# Minibinder replacements against a bacterial phospholipase C/D domain-containing protein

Target sequence: MASWMVHLRIADKLLDRIKDLDETAFVMGNIAPDSGVPNENWTEFHPPKVVSHFKTKADDETFFDVEEFCDKYFNEELIGSYSKKEYSFFLGYYVHLLTDIDWTNDVYCGLLKAYPKEAAQDKNKLVWTAKGDWYDIDFLYLEEHPDFRAFHIYESAVDYDNEFMDIFSKDAFENRRQYICGFYRSDNHGELHRNYTYLTPEQSADFVDRTVQKILTQKYL

Starting binder: MKTKEEQIEYFKKGAKEMYEKGLSTDEIFEILQDRIKFIPIEERKTMNEVYEEVHDYIKSFDK

This is the structural model for those sequences.
């Protein structure tokens, strides 16, 4: 699944392309699928990721049931009845699911294909190592873009209540906002100006651009 | 700063709890990999060794 920063980068580009959004609702909706509230040990989430990401096929890690999401929250009838705030939130959520599909099929599967011996030996160790590059790229982007609009919108959305979906608690989005902002405003990263092995900053930017274009061709965009 | 042994216990405890709640081993690995973001950078130097021990522990759940 794509990192929180990759989601925000895609949302930011879409804010330039989609007219008449409630920008805060769109950005909050864009992160909302990752807003399961953890227990103390981070071993249980409410809701669990399989629920919030519509992962309805237990034997297929690449499957996201976007059709079920749309049937429940983002179909023609509901879209016609939503306020601007509601529309913008659920559009953001839809964008998140589409982004995770594209990340999984492009970046994650691409990693496994690029390192077939490592993937066959220990897929989870390969992904663990690659996440070091993925996360450092996020911090590099923030360093290079101090005026990053979508992240500023997200940081400013203090106490944004869940009024949208029964699967999240009322304070789930604020709980996640505190965590994401704390993480990206920390020094908890490696050396940023290095050679990248499993994903480069250029490859990450190319993914963002290609995924934005693919999202803009989708039925409800 | 957590020692290597403390990191191993931290991850093993989390993995056991998730397995008892019915998560698959792949789901457990994904969650634990995300928890690594909370480990100070200077403690990450031992993470390959921590990963090896925790990985073998998790794989034992399916046997």
């Amino acid at each position: 699944m794509a990192s929180w920063m990759v989601h925000l980068r895609i949302a930011d580009k879409l804010l330039d392309r989609i007219k008449d959004l409630d920008e805060t609702a769109f950005v909050m909706g864009n992160i909302a699928p990752d807003s399961g509230v953890p227990n103390e040990n981070w071993t249980e989430f409410h809701p669990p990721k399989v629920v919030s990401h519509f992962k309805t096929k237990a034997d297929d890690e690449t499957f996201f049931d976007v059709e079920e999401f749309c049937d429940k929250y983002f179909n023609e009838e509901l879209i016609g009845s939503y306020s601007k705030k509601e529309y913008s939130f659920f559009l953001g959520y839809y964008v998140h699911l589409l982004t995770d599909i594209d990340w999984t099929n492009d970046v994650y599967c691409g990693l496994l294909k690029a390192y077939p011996k490592e993937a066959a030996q220990d897929k989870n160790k390969l992904v663990w190592t690659a996440k070091g590059d993925w996360y450092d790229i996020d911090f590099l982007y923030l360093e290079e873009h101090p005026d990053f609009r979508a992240f500023h919108i997200y940081e400013s959305a203090v106490d944004y209540d869940n009024e949208f979906m029964d699967i999240f608690s009322k304070d789930a989005f604020e709980n996640r906002r505190q965590y994401i902002c704390g993480f990206y405003r920390s020094d908890n990263h490696g050396e940023l100006h290095r050679n990248y092995t499993y994903l480069t900053p250029e490859q990450s930017a190319d993914f963002v651009d290609r995924t934005v274009q693919k999202i803009l061709t989708q039925k409800y965009l | 700063m957590k020692t290597k042994e403390e990191q191993i216990e931290y991850f093993k405890k989390g993995a056991k709890e998730m397995y008892e709640k019915g998560l698959s081993t792949d789901e457990i690995f994904e969650i634990l990999q995300d928890r690594i973001k909370f480990i100070p950078i200077e403690e990450r130097k031992t993470m390959n060794e921590v990963y090896e021990e925790v990985h073998d522990y998790i794989k034992s759940f399916d046997k």

All structures and binding effects here are model predictions, and experiments might show something different.

## 1. What do Y10M and K37N do to the starting binder?

Together they are expected to help greatly, and the result becomes the baseline. In binder helix 2, N37 keeps the lysine's contact with target W4 and hydrogen-bonds to target Y135, while its backbone bond moves from target N188 to R176. M10, in helix 1, only grazes target W42, but the binder repositions, bringing its F11, M18 and I31 against that tryptophan. Neither replacement can be credited alone.

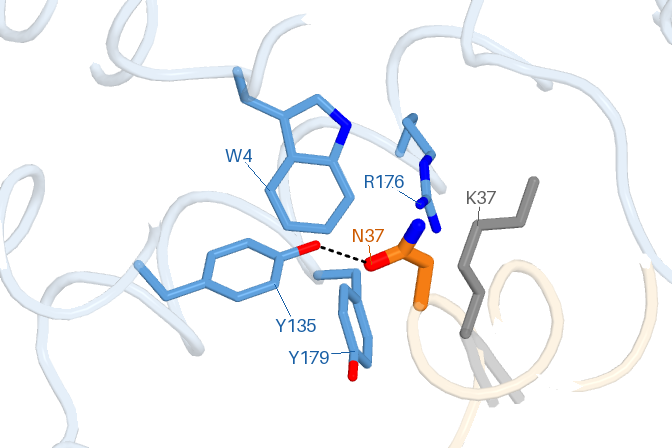
K37N near target W4, Y135, R176 and Y179, with the old side chain gray, the new orange and target residues blue. Here and below, any dashes link polar atoms that lie close in one sampled model; the text counts only contacts that most of the models share.

## 2. How does F29L fare in helix 2?

It is predicted to stabilize the complex and is kept. Both side chains rest against target N124, so that contact does not explain the gain. Nearby, binder D34 gains a salt bridge to target K131, while binder E30 loses one to target K49.

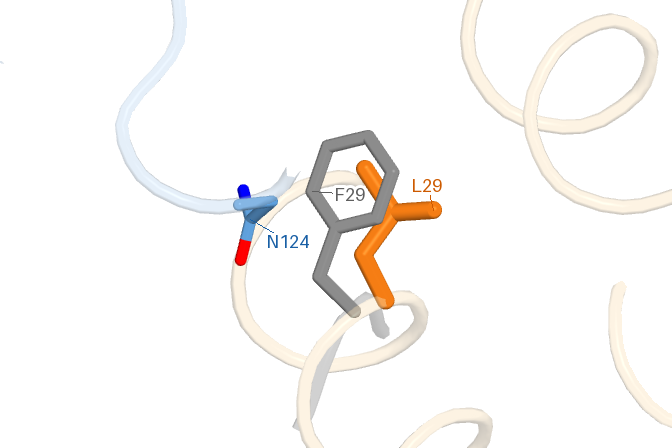
F29L beside target N124.

## 3. What follows from M18E with R44S?

This design is expected to be a much weaker binder, so the baseline stands. In the binder's loop, R44 pairs with target D136, hydrogen-bonds to target N188 and lies against H189. The short serine keeps only hydrogen bonding to N188. E18 also gives up methionine's faint contact with target T43, so both replacements may contribute.

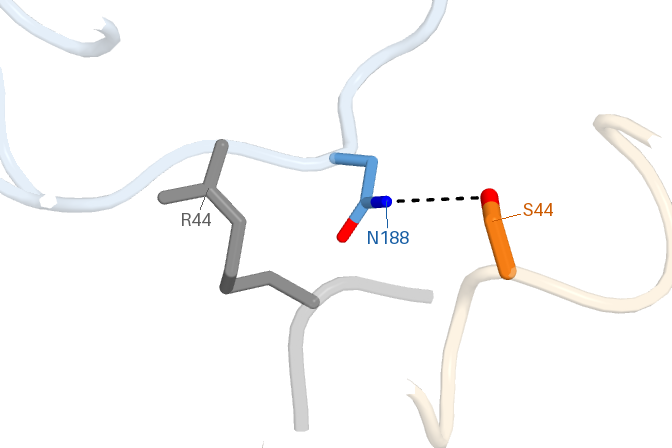
R44S beside target N188.

## 4. What is the effect of Q33D?

It comes out behind in the prediction and is dropped. From helix 2, Q33 lies against target W128 and hydrogen-bonds to target K131 and the N124 backbone. Aspartate merely brushes target V127, W128 and K131, probably because it is shorter and lacks glutamine's hydrogen-bond donor.

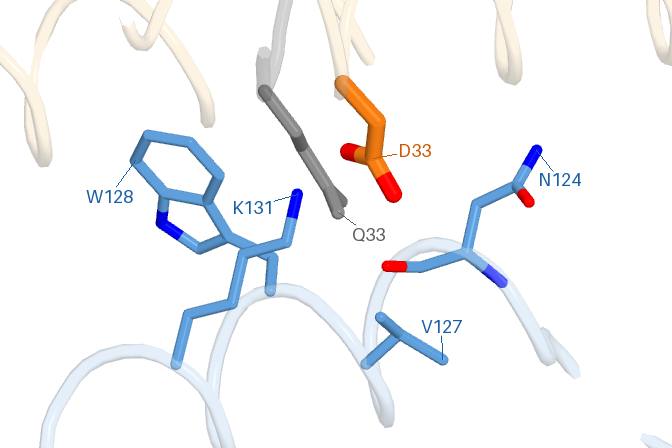
Q33D among target N124, V127, W128 and K131.

## 5. How do N37E and I39S compare with the baseline?

They are expected to hurt and are not kept. E37 still bonds to target Y135 and forms a salt bridge with target K131, but binder D34 loses its own, suggesting an exchange of partners with little gain. In the loop, S39 trades isoleucine's nonpolar contact with target W42 for a backbone bond to target Y179.

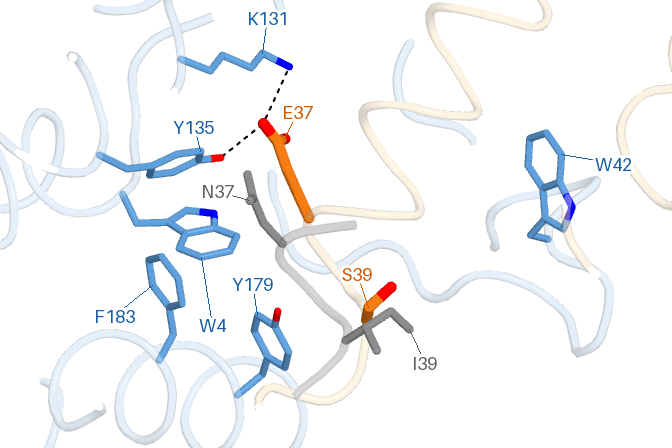
N37E and I39S with target W42, K131, Y135 and Y179.

## 6. What happens with Q33Y?

It is predicted to destabilize the complex, so Q33 stays. The ring settles against target V127, W128 and K131 but makes none of glutamine's hydrogen bonds. Together with step 4, this suggests that those bonds matter more than added charge or bulk.

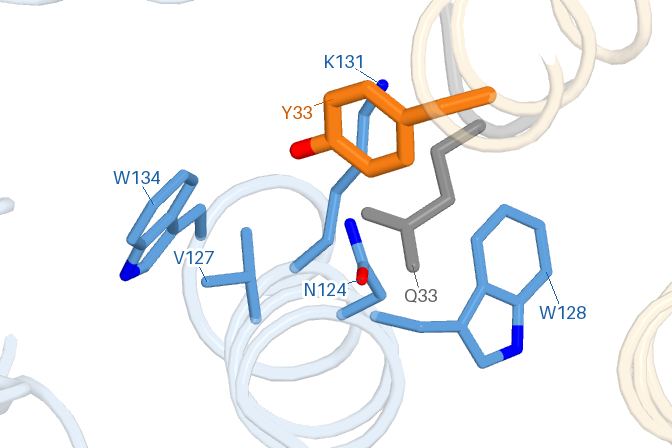
Q33Y among target N124, V127, W128 and K131.

## 7. Where does R44M leave the design?

It comes out behind in the prediction, and R44 remains. Methionine reaches target F183 and N188 but cannot reproduce arginine's salt bridge or side-chain hydrogen bonds. Length alone seems insufficient at this loop position.

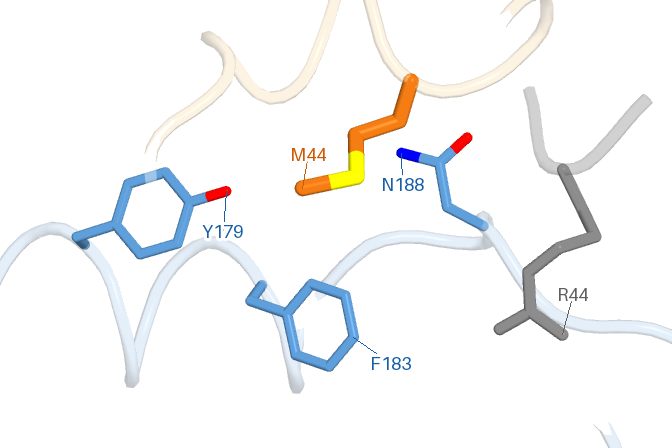
R44M near target Y179, F183 and N188.

## 8. What do F38I and Y51F do together?

The design is expected to be a stronger binder and becomes the baseline. At the end of helix 2, I38 keeps contact with target W4, F45, R176 and Y179 and exchanges target W42 for P38. Binder A15 and L32 now meet W42, perhaps because isoleucine leaves more room. In helix 3, F51 lies against target W128 as tyrosine did. The separate contributions are unknown.

The bridge from binder D34 to target K131 disappears here too, so its loss is a poor sole explanation for steps 3 to 7.

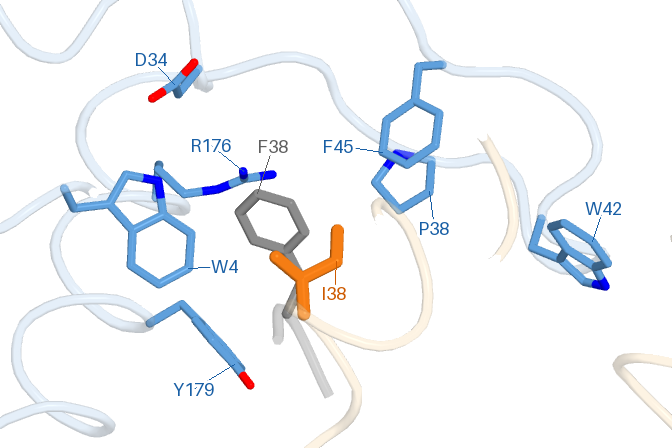
F38I among target W4, P38, W42, F45, R176 and Y179.

## 9. How does I38E with I41F fare?

The pair is predicted to destabilize the complex severely and is discarded. Of isoleucine's largely aromatic target neighbors, charged E38 retains only Y179. Loop residue I41 lies across target Y179, G182 and F183, whereas F41 just skims N188. The binder also moves, plausibly because both nonpolar footholds are disrupted.

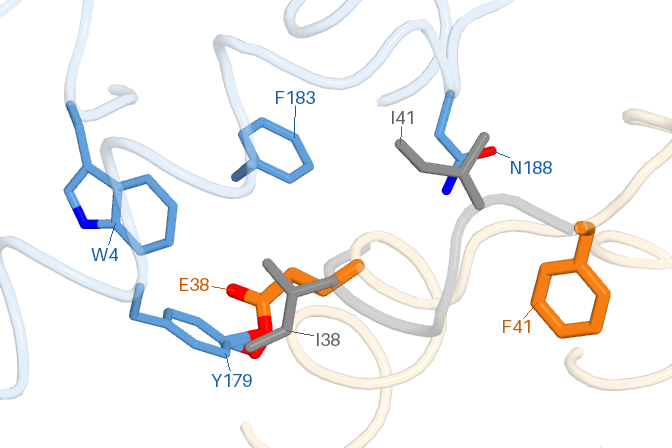
I38E and I41F with target W4, Y179, F183 and N188.

## 10. What comes of N37F plus R44Y?

They are expected to hurt greatly, leaving the baseline unchanged. F37 touches target W128, K131 and Y135 but loses the hydrogen bond to Y135. Y44 meets target N188 and H189, abandoning the bond R44 makes to target Y179 in this baseline. Ring contacts appear to be poor compensation for these polar links.

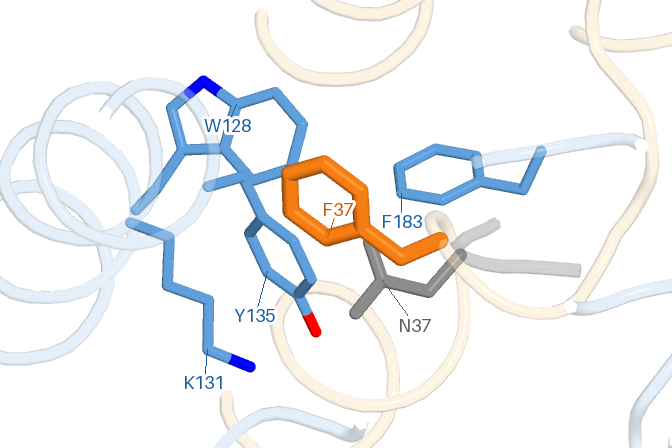
N37F near target W128, K131, Y135 and F183.

## 11. What does L32I do in helix 2?

It comes out far behind in the prediction, so L32 stays. Leucine touches target W42 and isoleucine does not, while binder M10, A15 and M18 lose their W42 contacts too. The two side chains are equal in size, so branching next to the backbone probably upsets the fit around this tryptophan.

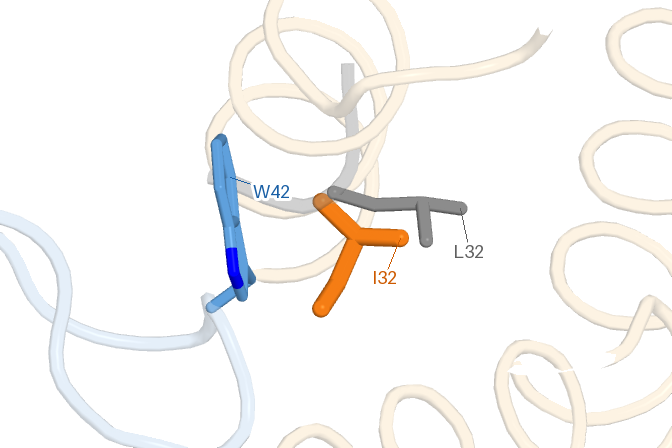
L32I beside target W42.

## 12. How do I28W and R35K affect the complex?

These helix 2 replacements are predicted to destabilize it greatly, and neither is kept. W28 makes only glancing contact with target W42 and T43. K35 loses arginine's contact with target P38 but bonds to the W42 backbone. Binder M10, A15 and M18 again lose W42, possibly because the added bulk crowds the helices.

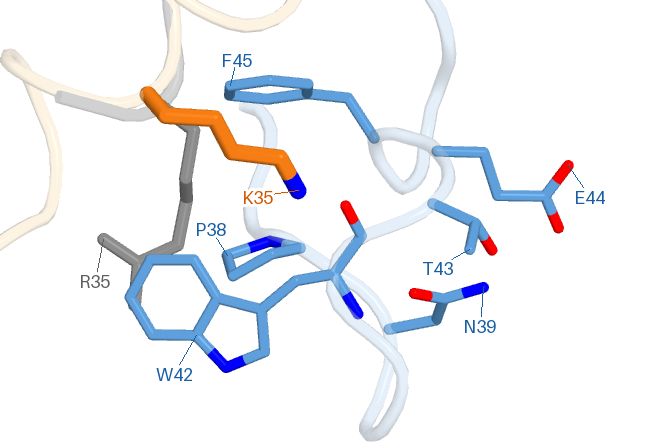
R35K near target P38, W42 and F45.

## 13. What results from G14L with F51Y?

The design is expected to be a much weaker binder and is set aside. Y51 keeps the contact with target W128. In helix 1, L14 presses against target N41 and T43, which glycine scarcely reaches. The binder shifts, and its M10, F11 and A15 lose target W42. Crowding at position 14 is the likelier cause, though it is not tested alone.

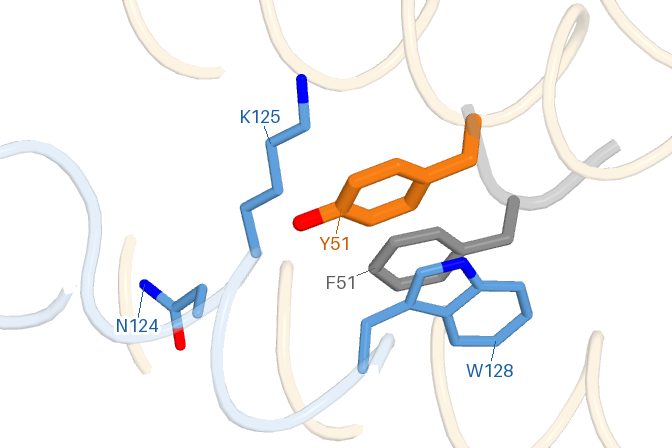
F51Y near target N124, K125 and W128.

## 14. How does L32R with I38V compare?

The pair comes out far behind in the prediction and is dropped. Charged R32 loses leucine's contact with target W42, as do binder M10, F11 and A15. The smaller V38 touches target P38, W42 and F45 but no longer reaches W4, R176 or Y179. Either loss could be responsible.

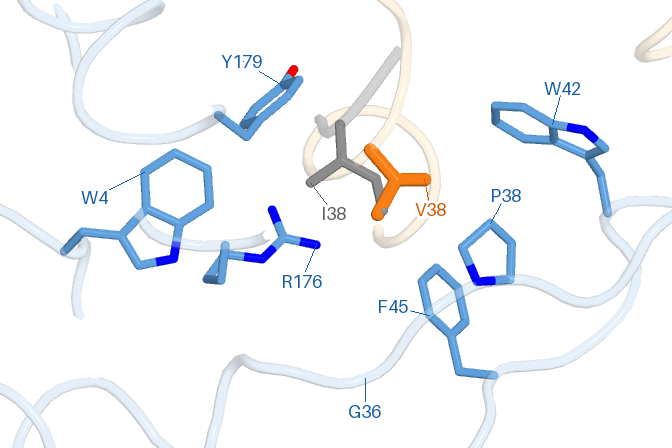
I38V among target W4, P38, W42, F45, R176 and Y179.

## 15. What does I39A do in the loop?

It is expected to hurt greatly, so I39 remains. The backbone bond at this position switches from target Y179 to N188, and binder M10, A15 and I31 lose target W42. Since I39 meets the target through its backbone, its side chain may serve to hold the loop in place.

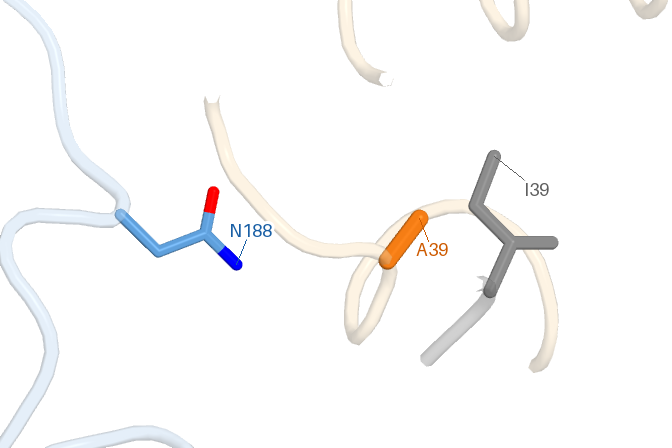
I39A beside target N188.

## 16. What is the effect of A15D with I39V?

They are predicted to destabilize the complex, and the baseline holds. V39 gains contact with target W42 but loses the backbone bond to target Y179. In helix 1, D15 loses alanine's contact with W42, whose ring probably suits a charge poorly. The penalty is smaller than in step 15, hinting that valine stands in for isoleucine better than alanine does.

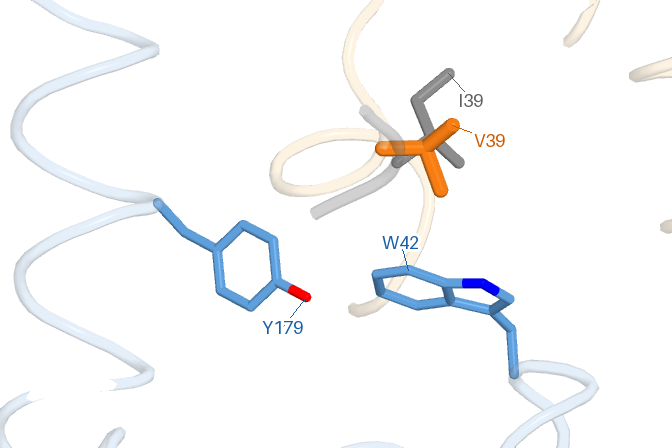
I39V near target W42 and Y179.

## What the target wants

The best design carries Y10M, F29L, K37N, F38I and Y51F, and is expected to be a much stronger binder than the start.

Final binder: MKTKEEQIEMFKKGAKEMYEKGLSTDEILEILQDRINIIPIEERKTMNEVFEEVHDYIKSFDK

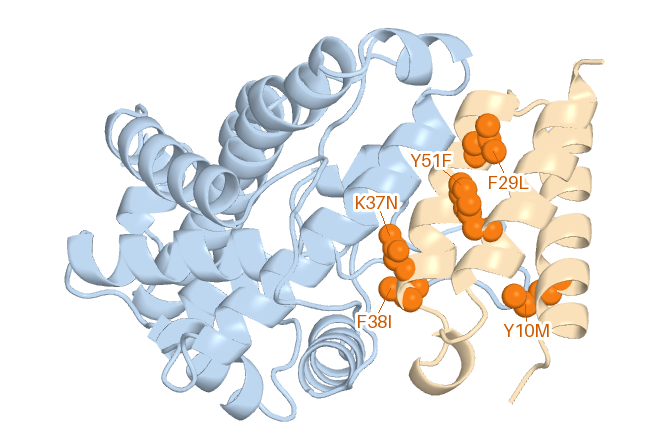
The final complex, with the target pale blue, the binder pale orange and side chains that differ from the start as orange spheres.

The predictions favor a snug, mostly nonpolar enclosure for target W42, built from binder M10, F11, A15, M18, I31, L32 and R35, with tiny G14 alongside. They also favor isoleucine at binder positions 38, 39 and 41, around target Y179, and an aromatic ring at 51 against target W128. Leucine is preferred to phenylalanine at binder position 29.

Between these patches, they favor hydrogen-bonding side chains: binder Q33 for target N124 and K131, binder N37 for target Y135, and binder R44 for target Y179. They disfavor trading those bonds for nonpolar bulk, shortening binder residue 39 or changing the branching at 32. Judging from paired replacements only, charge at binder positions 15, 18, 32 or 38 and bulk at 14, 28 or 41 are also best avoided.